# A minibinder against a putative pre-16S rRNA nuclease

An arginine sits near the end of a helix on our target, and in the starting model the binder surrounds it with glutamates and a phenylalanine. The target is a putative pre-16S rRNA nuclease from Gammaproteobacteria, possibly just one domain of it, and the binder is a helical protein of 91 residues. Every structure and binding verdict here comes from computation, not measurement.

Here is the target: MPEAADRTLLGFDLGTHRIGVAIGQELTQSARPLTTIQRKNRQADWQQIETLLQEWGAEAAVVGIPLQQDGSEQEMSRLSRKFSNQLRGRFNLTVYEVDERLTSVEAESIIRNNRGQRRSMEERDIDAIAATRILQSWFNL

And here is the starting binder: SERQRRELAEALRRLGRIREMYLDFEENVDKVESVEEADRIQAEVTAEVNSFFAFIENSALSFEVTDALEDAAVEIKMKFNEIYAEFRARQ

Here is the predicted structure of the unmutated complex.
């Protein structure tokens, strides 16, 4: 009999025009790309987010915080924390925040190493892959 | 404009109601008799907050004003969430 429930989590990579989404399972500590949400007029599609949470039964989320190399906040850091708070307020969702500095470097490295393949990849795939690495980073803590 | 003034007044009334719901829960949480009662209160606050977000998102108010109103509502909801979480941890 498990003492703690296994949870399904969503991972989010907040960008200026798009939000990358990943899904993962706490028991297996594994994550995979799920989708990318378009942002219109700087607003998230909260209906689409709600639909994803309900469809997958997500109980928590992980949001990447893109800190500057020295660990200080930047504009996107504040927007990402604001997004976390909106998730908490709108959906009564538990939200964890993860430092993106290592994840961002790894994603960029993968893109550079597959330069020809990157030209054939859609930006949506890149965003969802970044969100996957954010969620995986949280599992590895 | 007249529409903007009416919508701002309504937004402020709704925000005030959300604040009142939070303060009432904060004051009376020790008198809550069941998880089911707390969950009903959480559902009511959540619905009011989400109705508020929908109202300002569909309003004629400027982005600057709606952004500030949204931040205020989220702040109140986060405080409510803390009290609710403390209650649930004691159950």
């Amino acid at each position: 009999m498990p003492e703690a429930a296994d949870r399904t989590l969503l991972g989010f990579d907040l960008g200026t025009h798009r939000i990358g989404v990943a899904i993962g399972q706490e028991l297996t500590q594994s994550a995979r790309p799920l989708t990318t949400i378009q942002r219109k007029n700087r607003q998230a599609d909260w209906q689409q987010i709600e639909t994803l949470l309900q469809e997958w039964g997500a109980e928590a989320a992980v949001v990447g915080i893109p800190l500057q190399q020295d660990g200080s906040e930047q504009e996107m850091s504040r927007l990402s924390r604001k997004f976390s708070n909106q998730l908490r307020g709108r959906f009564n969702l538990t939200v964890y925040e993860v430092d993106e500095r290592l994840t961002s470097v790894e994603a960029e490295s993968i893109i550079r190493n597959n330069r020809g393949q990157r030209r054939s990849m859609e930006e949506r795939d890149i965003d969802a892959i970044a969100a996957t690495r954010i969620l995986q980073s949280w599992f590895n803590l | 404009s007249e529409r903007q003034r009416r919508e701002l007044a309504e937004a402020l009334r709704r925000l005030g109601r959300i604040r009142e719901m939070y303060l009432d829960f904060e004051e009376n949480v020790d008198k809550v008799e069941s998880v089911e009662e707390a969950d009903r209160i959480q559902a009511e606050v959540t619905a009011e907050v989400n109705s508020f977000f929908a109202f300002i998102e569909n309003s004629a108010l400027s982005f600057e004003v709606t952004d500030a109103l949204e931040d205020a509502a989220v702040e109140i909801k986060m405080k409510f969430n803390e009290i609710y979480a403390e209650f649930r941890a004691r159950q």

That arginine is the target's R90. Its helix also presents K82, N85, Q86, R88 and G89, with N92 in the loop beyond. The binder meets this surface with its helices 2 and 3. Each variant is built on the current lead, our best design so far, and compared with it.

## The side chains facing R90 and K82

We begin on helix 3 with E70H, which is likely to be highly detrimental to binding. In the lead, the binder's E70 makes a hydrogen bond to the target's Q86 and a salt bridge with R90. With histidine there, the complex cannot be modelled reliably. Histidine has no negative charge to offer the arginine, and its rigid ring may also fit poorly.

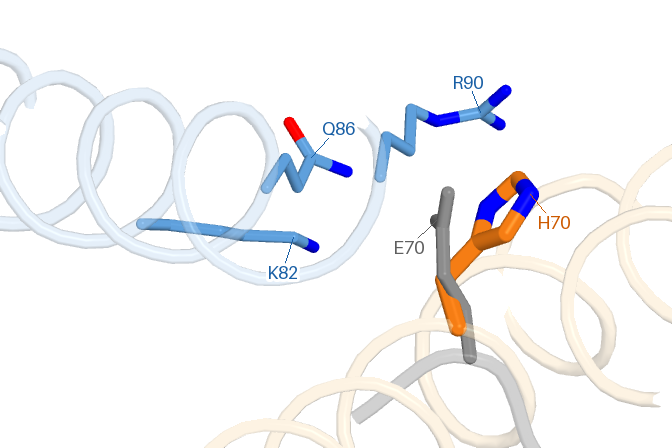
E70H beside the target's K82, Q86 and R90, with the old side chain gray, the new one orange and target residues blue, as in all the close-ups. Each close-up shows one of several predicted models, with close polar atoms joined by dashes; the text follows the consensus of the predictions, so the two can differ.

If the binder takes E70D, the complex is predicted to form less readily. Aspartate keeps the charge and the hydrogen bond to Q86, but the salt bridge with R90 disappears. It is one methylene shorter than glutamate, so reach appears to matter as well as charge.

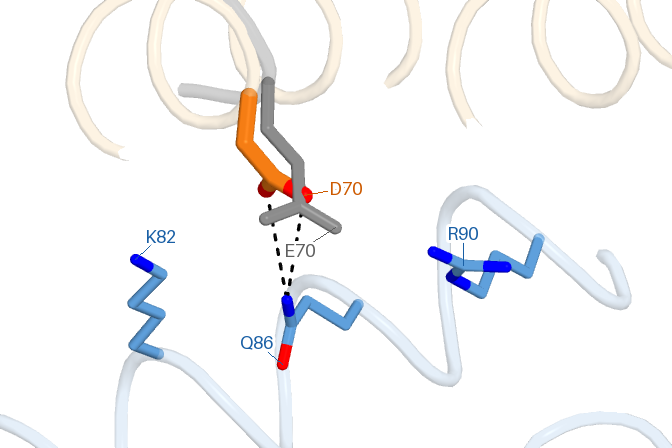
E70D with the target's K82, Q86 and R90.

For E57T, on helix 2, the modelled interface comes out about equal to the lead's. The binder's E57 also forms a salt bridge with R90, whereas threonine only grazes the target's Q43. This bridge seems dispensable, perhaps because E70 still pairs with the arginine. We keep the lead as it is.

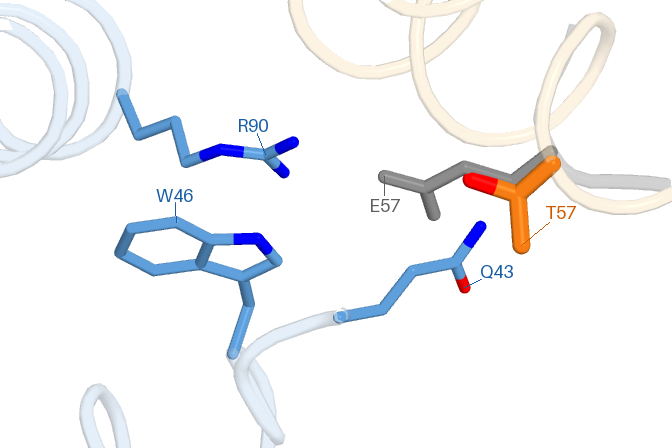
E57T with the target's Q43, W46 and R90.

Against the target, the D67S variant performs far worse in prediction. The binder's D67, on helix 3, forms a salt bridge with the target's K82, and with serine no dependable binding mode emerges. A short, neutral hydroxyl is presumably a poor replacement for that carboxylate, even with the binder's D71 still available to the lysine.

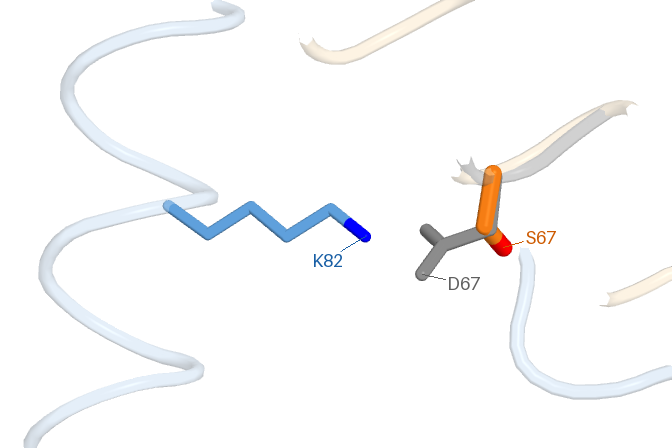
D67S laid onto the earlier design's pose, with the target's K82.

When E57N and E70Q are introduced together, the predicted complex is weaker. Neutral amides replace the acids that paired with R90. N57 makes no lasting contact, and Q70 hydrogen-bonds to R90 in place of the glutamate's interactions.

The binder also shifts. Its V74 gains packing against Q86 and its N81 against N92, while on helix 2, Q42 and T46 let go of N92, and N50 loses the R90 backbone. Given how little E57T mattered, we might suspect position 70, but this variant cannot separate the substitutions.

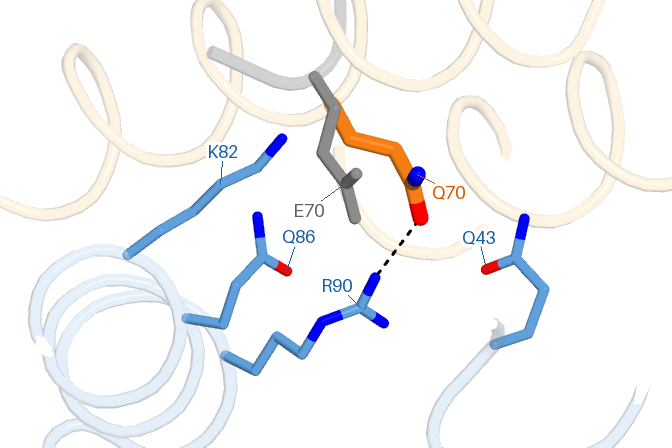
E70Q with the target's Q43, K82, Q86 and R90.

## The stretch from N85 to N92

M78Q is likely to do great harm to binding. The binder's M78, on helix 3, lies against the target's N85, and the glutamine variant cannot be placed on the target with any certainty. The two side chains are similar in length, which suggests that the trouble is a polar amide where a nonpolar surface used to be.

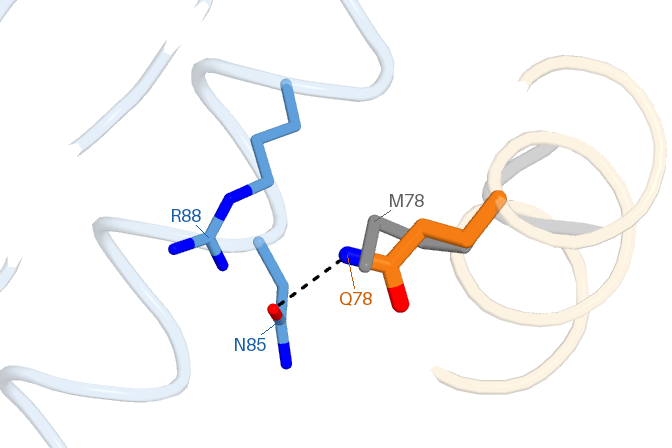
M78Q with the target's N85 and R88.

With E70Y and M78R together, the complex is expected to form much less readily. There is no trustworthy model of the new contacts, but we know what is given up: the glutamate that engaged Q86 and R90, and the methionine against N85. Tyrosine is bulky and neutral, and arginine brings positive charge to an already basic surface. Either could be responsible.

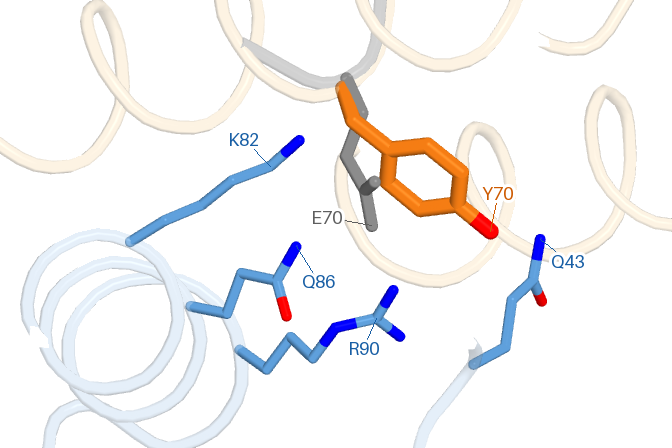
E70Y laid onto the earlier design's pose, with the target's Q43, K82, Q86 and R90.

For N50T, on helix 2, the modelled interface is better than the lead's. The binder's N50 hydrogen-bonds to the backbone of R90, while threonine has no persistent contact with the target. The binder's K77 also loses its hydrogen bond to the G89 backbone. The contacts don't explain the gain, though they do show that these bonds can be spared. N50T joins the current lead.

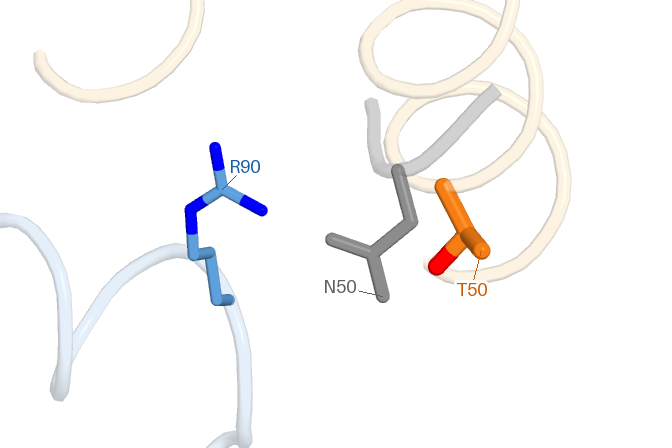
N50T with the target's R90.

The variant with K77S and M78V, neighbors on helix 3, performs better in prediction. In the lead, K77 rests against the target's G89 and hydrogen-bonds to N92. Serine stays against G89 and bonds to its backbone instead. M78, which by now touches both N85 and R88, gives way to a valine that packs against R88 alone. Nearby, the binder's N81 gains packing and a hydrogen bond with N92, as T46 loses its own bond to that residue.

Glycine leaves its backbone accessible, which plausibly suits a small hydroxyl, and valine keeps position 78 nonpolar. Removing a lysine near a basic surface may help too. We cannot credit either substitution alone, and we carry both forward.

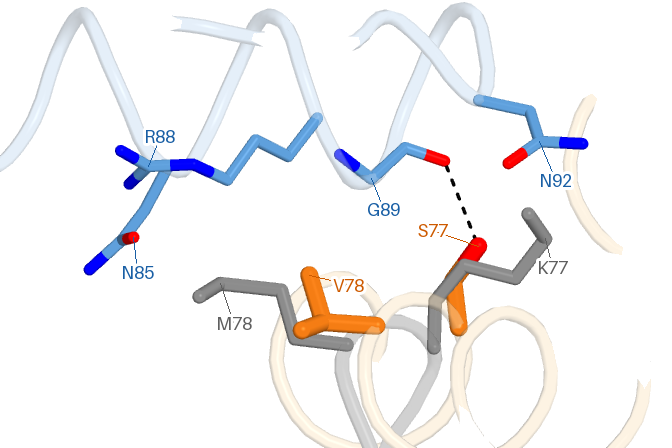
M78V and K77S with the target's N85, R88, G89 and N92.

## Along the binder's helix 3

When T66I is introduced, the predicted complex is much weaker. The binder's T66 only brushes the target's Q43, and isoleucine makes no consistent contact. Meanwhile E70, one turn along the helix, stops packing against Q86. The larger side chain may disturb that neighbor, but such small changes hardly account for so large a drop.

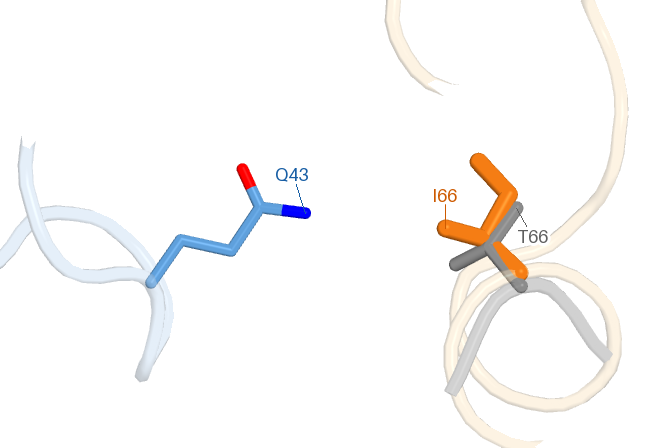
T66I with the target's Q43.

V74D is likely to be strongly unfavorable for binding. The binder's V74 packs against the target's N85 and Q86. Aspartate keeps the Q86 contact and forms a salt bridge with R90, but the surrounding network rearranges. The binder's E57 loses R90, and E70 leaves Q86 and picks up K82. D67 gains a salt bridge with the target's R78 and a backbone hydrogen bond with K82.

So new salt bridges need not make a better interface. A reasonable reading is that this central position needs nonpolar packing, and an extra acid pulls the existing pairs out of register.

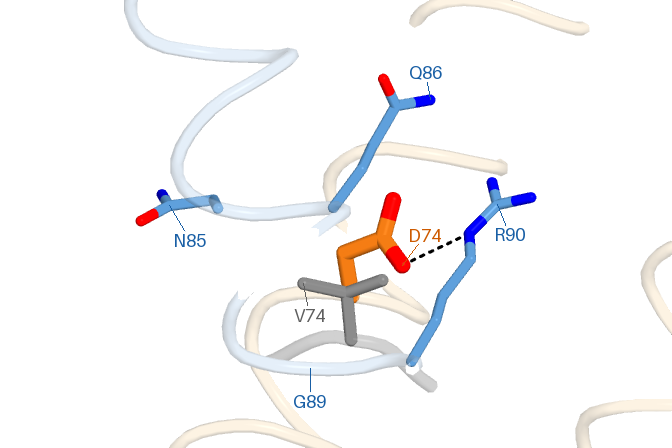
V74D with the target's N85, Q86, G89 and R90.

If the binder undergoes D71T and N81E, the complex is predicted to form far less readily. D71 forms a salt bridge with the target's K82, and N81 sits against N92 and hydrogen-bonds to both it and the R88 backbone. The variant yields no convincing arrangement. Threonine lacks the charge, and glutamate cannot donate a hydrogen bond as asparagine does, but we cannot tell which matters more.

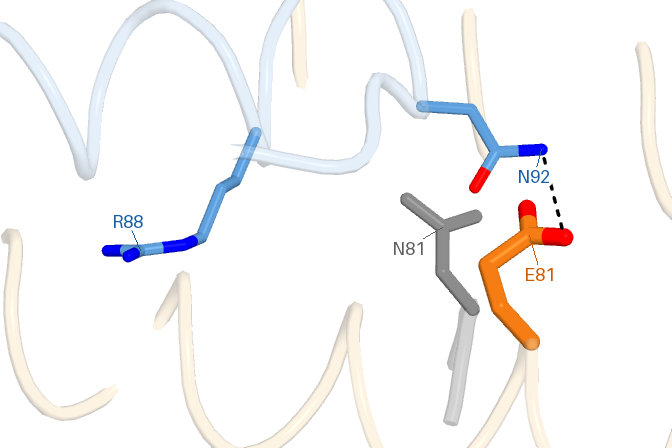
N81E with the target's R88 and N92.

## Around R90 and R88

For F53N with E70D, the modelled interface is far poorer than the lead's. The binder's F53, on helix 2, packs against R90, which asparagine scarcely reaches. D70 keeps the hydrogen bond to Q86 and, this time, the salt bridge with R90, but loses the packing against Q86. The binder's S77 also loses its bond to the G89 backbone. E70D was already unfavorable alone in an earlier lead, so the missing ring may be only part of the story.

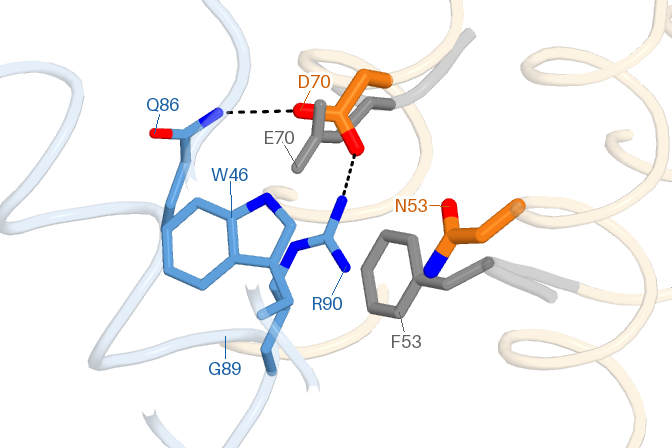
E70D and F53N with the target's W46, Q86, G89 and R90.

The V78E variant performs far worse in prediction. The binder's V78 packs against R88, and you might expect glutamate to pair well with that arginine, yet no credible complex results. Methionine and valine are both accommodated here, while every variant with a polar or charged replacement fares badly. Position 78 apparently needs a nonpolar side chain.

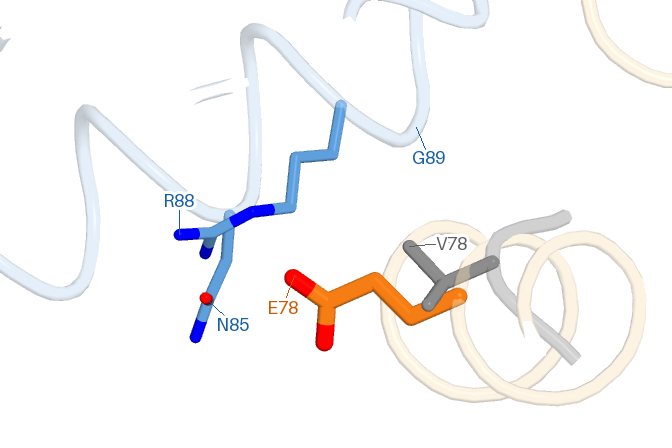
V78E with the target's N85, R88 and G89.

When E57D is introduced, the predicted complex is tighter. Both acids form a salt bridge with R90, so the contacts don't reveal why. The shorter aspartate may hold the bridge with less flexibility to lose, which could make it worth more than the glutamate that threonine replaced at no apparent cost. E57D enters the current lead.

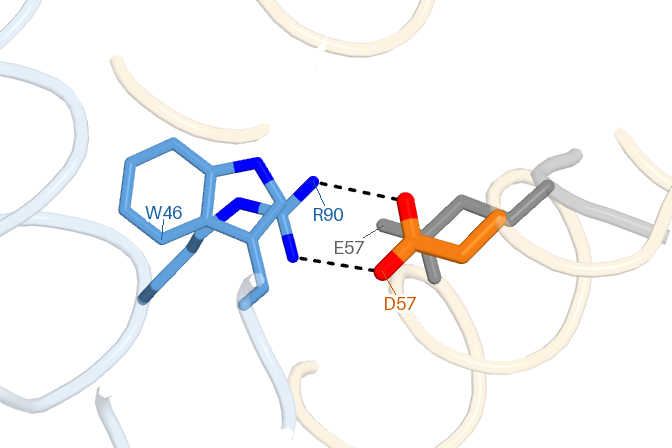
E57D with the target's W46 and R90.

F53L is likely to be very damaging to binding. Leucine still packs against R90, just as the binder's F53 does, so mere contact seems insufficient. A flat aromatic ring can engage arginine's guanidinium group through a cation–π interaction, which neither leucine nor asparagine can offer. That is an inference, but it fits both replacements.

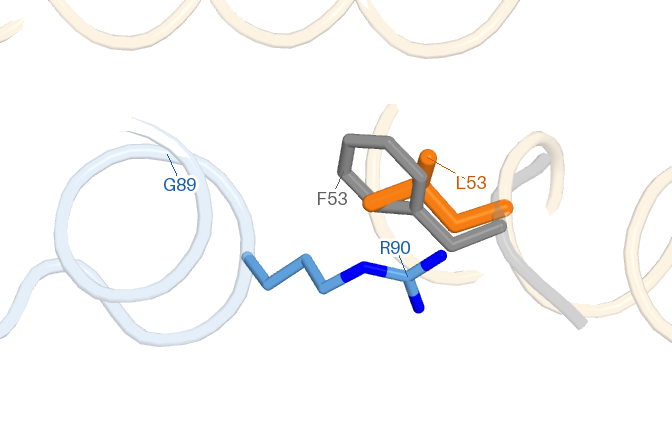
F53L with the target's G89 and R90.

## The interface as a whole

Our best design carries N50T, E57D, K77S and M78V. It is predicted to bind far better than the starting design, and its interface is modelled with confidence.

Here is its sequence: SERQRRELAEALRRLGRIREMYLDFEENVDKVESVEEADRIQAEVTAEVTSFFAFIDNSALSFEVTDALEDAAVEISVKFNEIYAEFRARQ

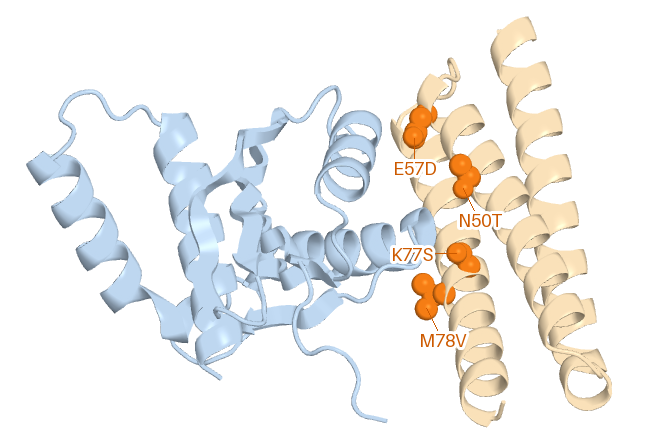
The whole final complex, with the target pale blue, the binder pale orange and the side chains that differ from the start as orange spheres.

So what does this target want? At its R90, the predictions favor an aromatic ring at binder position 53 and a glutamate at 70, which also engages Q86. Aspartate is preferred at 57, although that position is more forgiving. At the target's K82 they favor aspartate at 67 and probably at 71, which was only changed as part of a pair.

Between these charges and N92, the predictions favor nonpolar packing, with valine at 74 against N85, Q86 and G89, and valine at 78 against R88. The preferred design also has a small serine at 77 on the G89 backbone, asparagine at 81 against N92, and threonine at 50. Its F63 lies against the target's R42 and Q43, and its E64 pairs with R42, though neither position is tested here.

The models argue against shortening or neutralizing E70, removing the charge at 67, losing the ring at 53 and placing isoleucine at 66. And although this surface is basic, they disfavor acids at 74 and 78, where a nonpolar side chain is predicted to serve the binder much better.